Designing an antibody Fv against a cupin domain

A lysine on one of the target's loops reaches between the heavy and light chains of the starting antibody, where residues from both gather around it. The target is a cupin type-2 domain-containing protein from Opitutae. All structures and effects described here come from computation, with interfaces scored rather than tested in the laboratory.

Target sequence: MKISLLTWLTFSCLGAGLFAAETAKKPIMKSSVFDWNQLAVVATKTGERRQVFNGPTATLDNFSGHITTLRPGEIAHAPHRHPDEEMVIVKEGTLEVTINNEVRRAGTGSIFFYAPHDLHGMKNIGETNASYFVFRFVTAKTPPQN

Starting Fv: VH: EVQLQESGAELMKPGASVKISCKATGYTFTRYSIEWIKQRPGHSLEWIGEIVLLDGKLYYNEKVKGKVTFTADASSNTAYMQLSSLTSEDSAVYYCARQGYDDDYWGQGTTLTVSS VL: DIELTQSPATLSVTPGDSVSLSCRASQSIGQYLHWYQQKSHESPRLLIKYAAILQSGIPSRFSGSGSGTDFTLSINSVETEDFGVYFCQQSEKYPLTFGGGTKLDIK

Binder residues carry H: for the heavy chain or L: for the light chain, and target residues have no prefix. Numbering is sequential along each chain rather than by an antibody scheme.

That lysine, K45, forms a salt bridge with H:E35 and lies against L:S91, L:Y94 and L:L96. Around it, R71 pairs with H:E50, E48 with H:K57, K123 with H:D102, and E127 with H:R31. Each candidate is made from the best design so far, called the parent, and is compared with it.

What happens with L:S91Q, in CDR-L3? The candidate is far inferior by the score. The serine rests against K45, whereas with glutamine the complex cannot be modelled with confidence. The longer side chain may crowd the space around the lysine.

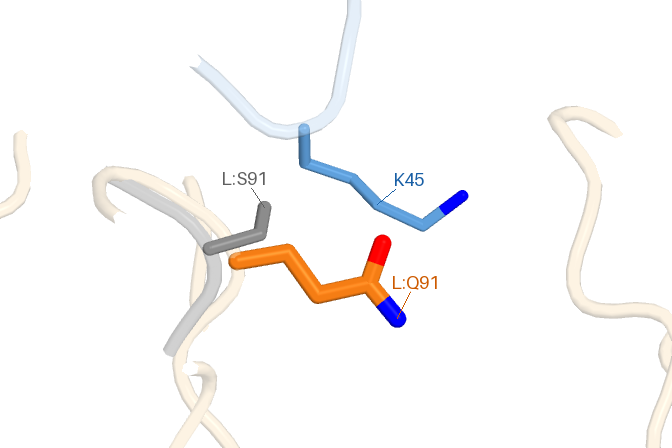
L:S91Q is shown beside K45, with the old side chain in gray, the new one in orange and the target in blue. Throughout, dashed lines are the polar contacts of just the one model drawn; the description keeps to bonds found in a majority of the models.

How do H:E50Q, H:Y101L and L:Y94M fare together? By the score, they are far inferior to the parent. There, H:E50 pairs with R71, H:Y101 lies against I75 and K123, and L:Y94 covers A43 to K45 while hydrogen bonding to R71 and the T44 backbone. The candidate gives up a charge and two aromatic rings and has no reliable predicted placement. The loss cannot be assigned to any single replacement.

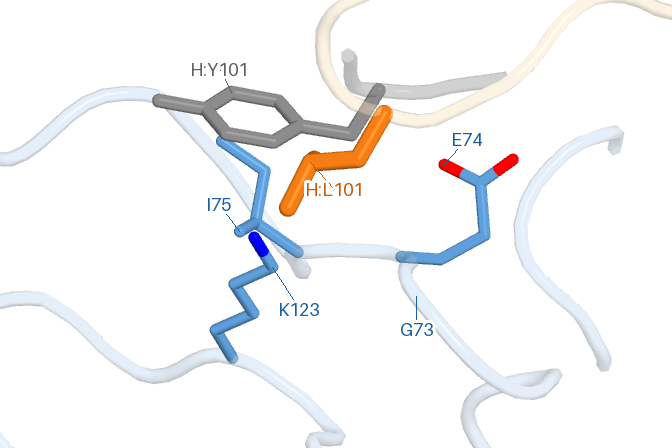
H:Y101L is overlaid on the parent's pose, near G73, E74, I75 and K123.

What does H:Q99T do in CDR-H3? It makes the candidate superior by the score. The glutamine hydrogen bonds to K45 through its backbone, while the threonine does so with its side chain. A hydroxyl held close to the main chain seems well placed to meet the lysine. This candidate becomes the parent.

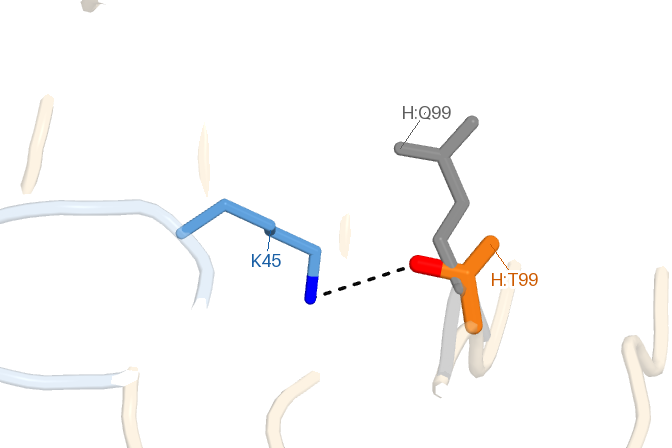
H:Q99T is shown with K45.

How does L:S91N compare with this parent? It is far inferior by the score. The serine's contact with K45 gives way to a complex too uncertain to interpret. Asparagine is shorter than glutamine, but its amide may still take up too much room beside the lysine.

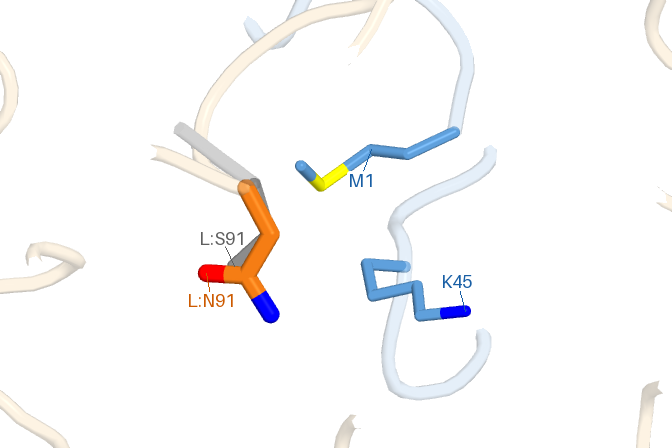
L:S91N is shown with M1 and K45.

What follows from H:T99N? The score rates it inferior, so threonine stays. The hydrogen bond to K45 disappears, and the asparagine only grazes K45 and E74. Added contact between L:Y32 and A76 does not compensate. Polarity alone appears insufficient here, probably because the polar group must also point the right way.

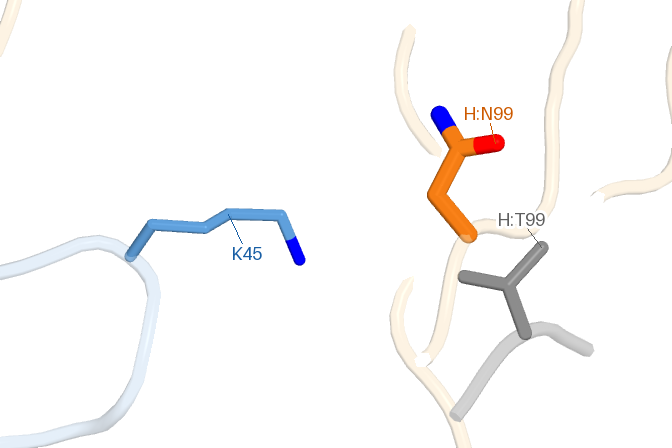
H:T99N is drawn next to K45.

What is the effect of H:K57R, in CDR-H2? The result is far inferior by the score. Lysine makes a salt bridge with E48, but the arginine candidate finds no dependable fit on the target. Since both are positive, the size or shape of arginine's broad guanidinium group is a likelier cause than charge.

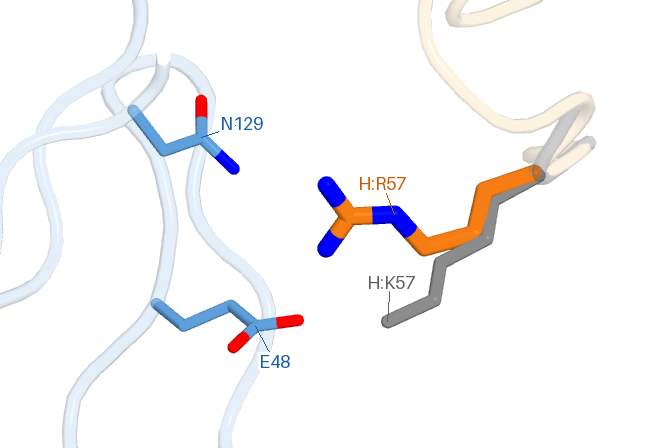
H:K57R is overlaid on the parent's pose, with E48 and N129.

Where does a candidate with H:Y59M, L:I29L and L:S91M stand? It is far inferior by the score. In the parent, H:Y59 rests on A43, L:I29 only brushes the target's L14, and L:S91 sits against K45. The new contacts cannot be predicted with confidence. Crowding at L:91 would agree with the earlier replacements there, though the other two changes may also contribute.

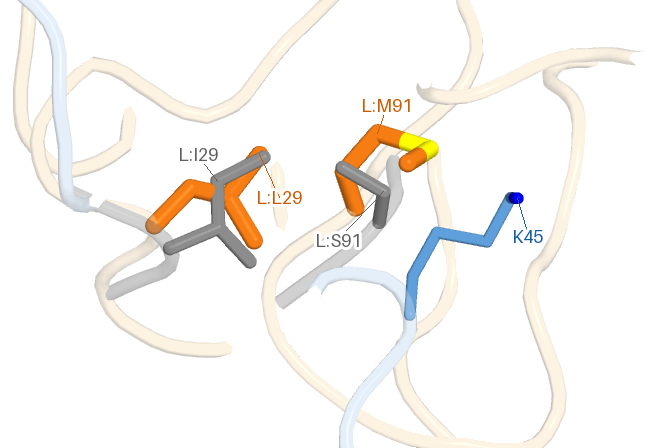
L:S91M and L:I29L are overlaid on the parent's pose, with K45.

What comes of H:G100T, in CDR-H3? This candidate is superior by the score and becomes the parent. Glycine makes only slight contact with E74, and threonine only slight contact with G73 and E74, which explains little. Elsewhere, H:L54 gains packing against T128, L:Y32 against A76, and L:Y50 against H77. Threonine allows fewer backbone shapes than glycine, so it may steady the loop and help the wider interface settle.

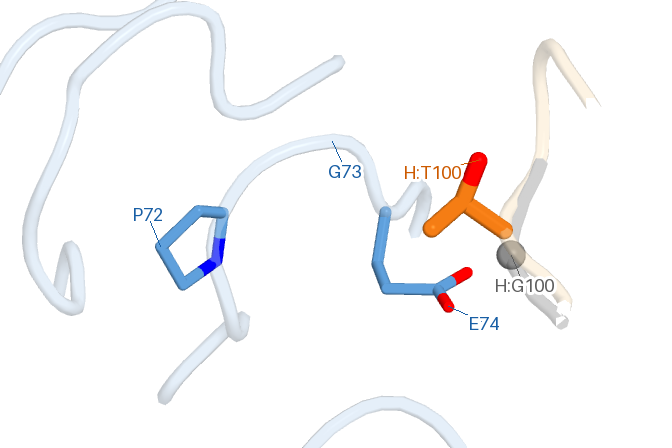
H:G100T is shown beside P72, G73 and E74.

What if H:S33G, H:Y101R and L:I53V are combined? The combination is far inferior by the score. H:S33 loses its hydrogen bond to R71, and L:53 its faint contact with P79. H:Y101 lies against I75 and K123 and shares a backbone hydrogen bond with G73, while arginine keeps only the I75 packing and brings a positive charge near K123. L:Y32 and L:Y50 also leave H77, although H:E50 gains a salt bridge with K45. Repulsion from K123 is a plausible contributor, but it is not tested alone.

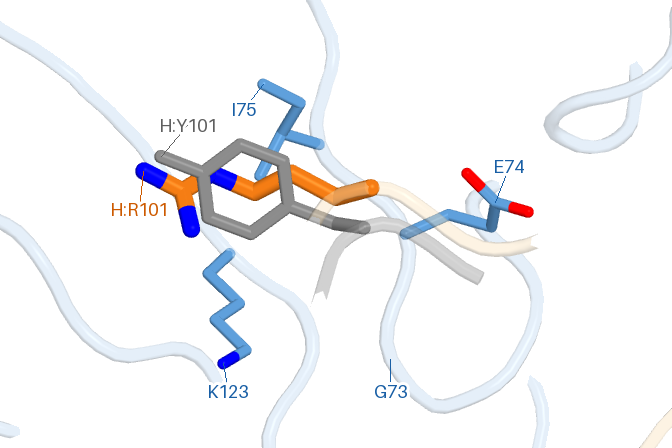
H:Y101R is shown among G73, E74, I75 and K123.

How does the design respond to H:R31G, H:T100H and L:Y94W? By the score it becomes far inferior. The parent uses H:R31 to pack against P72 and pair with E127, H:T100 to skim G73 and E74, and L:Y94 to engage A43 to K45 and R71. No trustworthy arrangement emerges for the candidate. The missing charge, the missing tyrosine hydroxyl and the added bulk could each matter.

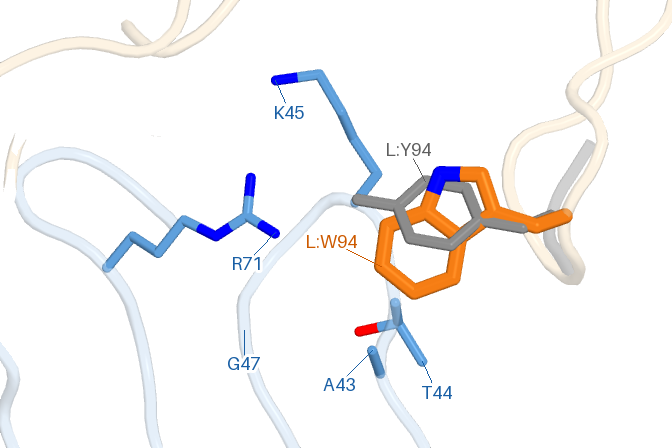
L:Y94W is overlaid on the parent's pose, with A43, T44, K45, G47 and R71.

What does H:L54Y bring to CDR-H2? It leaves the candidate inferior by the score. Leucine fits against P72 and T128, whereas tyrosine rests on N129 instead. The longer ring seems to overshoot a patch that suits a compact aliphatic side chain.

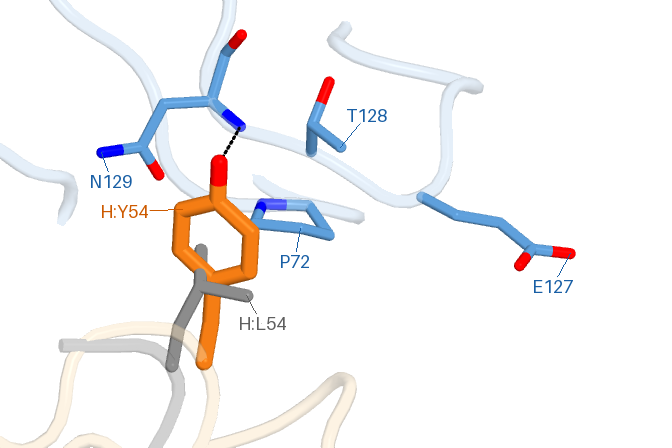
H:L54Y is drawn with P72, E127, T128 and N129.

How does L:Y50R, in CDR-L2, turn out? The score marks it as far inferior. Tyrosine spreads across I75, H77 and A78, but arginine holds no lasting contact with the target. H:E35 also loses its packing against K45, while H:E50 gains a salt bridge to that lysine. This largely nonpolar patch probably suits a flat ring better than a flexible, charged chain.

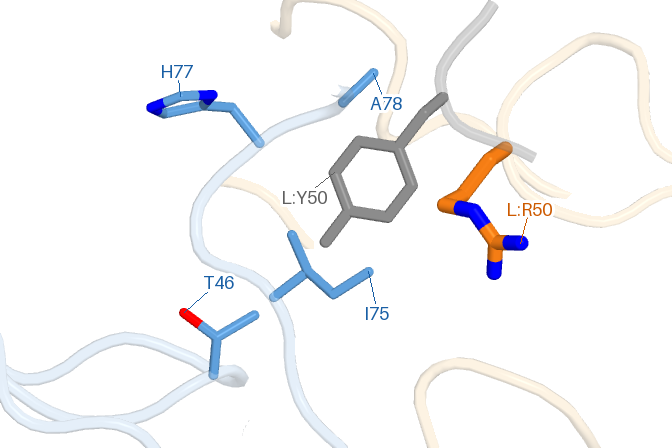
L:Y50R is shown near T46, I75, H77 and A78.

What about L:S91T? It is about level with the parent by the score, and serine is retained. In this parent the serine only brushes K45, and threonine packs against it more fully without a clear benefit. Set beside glutamine and asparagine, this suggests that the position accepts small hydroxyl side chains, with room for an extra methyl group.

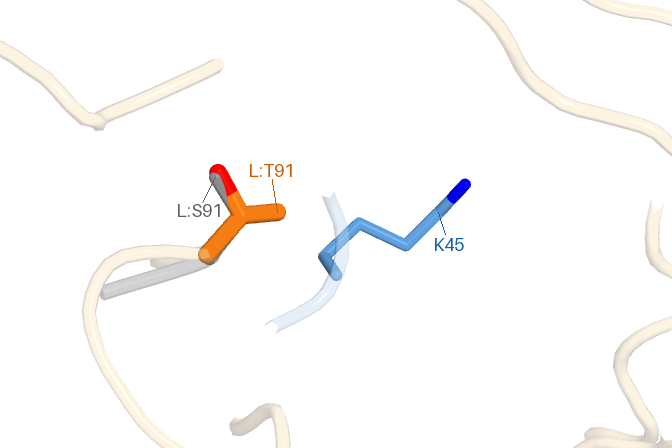
L:S91T is drawn beside K45.

What results from H:R31K, L:Y32S and L:I53E together? The candidate is superior by the score, and all three replacements pass into the parent. Lysine at H:31 keeps arginine's packing against P72 and E127 and its salt bridge with E127. Serine at L:32 gives up the tyrosine's packing against A76 and H77 and its hydrogen bond to the A76 backbone. Glutamate at L:53, like isoleucine, scarcely reaches P79, and H:S33 loses its hydrogen bond to R71. These contacts do not explain the gain, and no one replacement can take the credit.

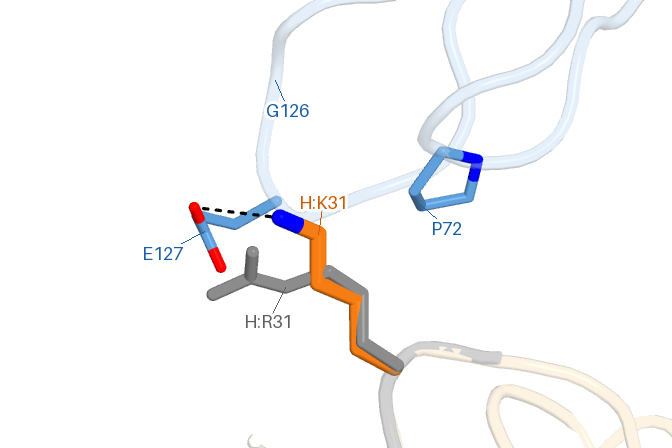
H:R31K is shown with P72, G126 and E127.

How does H:K57W fare? It proves far inferior by the score. Tryptophan cannot form the lysine's salt bridge with E48, and the candidate has no convincing modelled position. Together with the arginine result, this suggests a need for a slender side chain, probably with a positive tip.

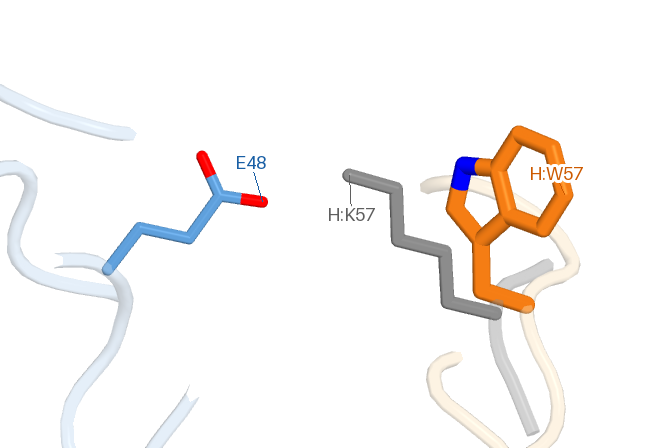
H:K57W is overlaid on the parent's pose, beside E48.

What does H:E50Q do on its own in CDR-H2? By the score it is roughly equal to the parent, which keeps its glutamate. The salt bridge with R71 is exchanged for a hydrogen bond to the K45 backbone. H:T100 gains packing against G73, while L:Y94 loses its hydrogen bond to R71, and the changes appear to cancel. This hints that the earlier setback with H:Y101L and L:Y94M owes more to those replacements, although the parent has since changed.

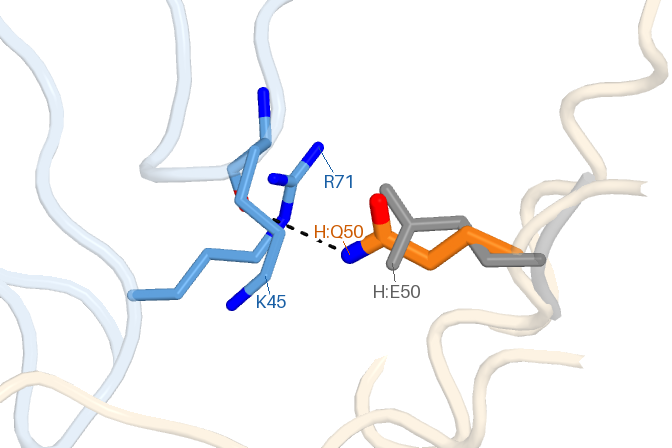
H:E50Q is shown with K45 and R71.

The best design overall carries H:R31K, H:Q99T, H:G100T, L:Y32S and L:I53E. It is far superior to the starting Fv by the score, and its interface is predicted with confidence.

Its sequence is: VH: EVQLQESGAELMKPGASVKISCKATGYTFTKYSIEWIKQRPGHSLEWIGEIVLLDGKLYYNEKVKGKVTFTADASSNTAYMQLSSLTSEDSAVYYCARTTYDDDYWGQGTTLTVSS VL: DIELTQSPATLSVTPGDSVSLSCRASQSIGQSLHWYQQKSHESPRLLIKYAAELQSGIPSRFSGSGSGTDFTLSINSVETEDFGVYFCQQSEKYPLTFGGGTKLDIK

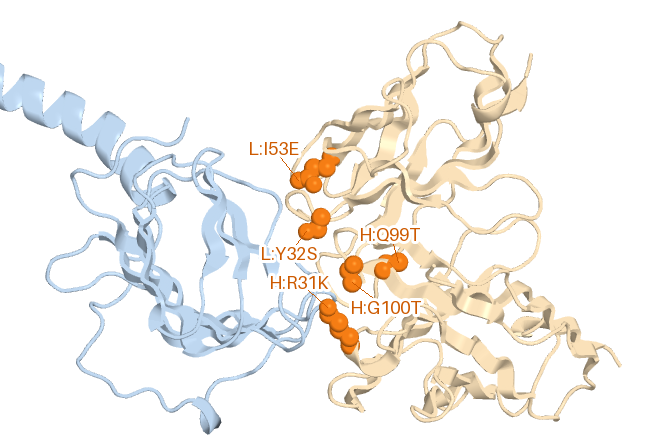
The whole final complex is shown with the target in pale blue, the binder in pale orange and the side chains that differ from the start as orange spheres.

Against this target, the predictions favor a close-fitting pocket for K45. H:E35 supplies the opposite charge, threonine at H:99 offers backbone and side-chain hydrogen bonds, and L:Y94 and L:L96 form the walls, with a small serine or threonine at L:91. Next to H:99, threonine is preferred to glycine at H:100, perhaps for its effect on loop shape.

Around the pocket, they favor lysine at H:57 facing E48, leucine at H:54 against P72 and T128, and tyrosine at L:50 over I75 and A78. The best model also keeps a positive residue at H:31 for E127, H:D102 for K123, and the tyrosines H:Y101 and L:Y94, though none of these is tested by a single replacement. H:50 accepts glutamate or glutamine, and the ring at L:32 can be spared, at least alongside its two companion replacements. The predictions argue against amides at L:91 or H:99, arginine or tryptophan at H:57, tyrosine at H:54, arginine at L:50 and, less certainly, a positive charge beside K123.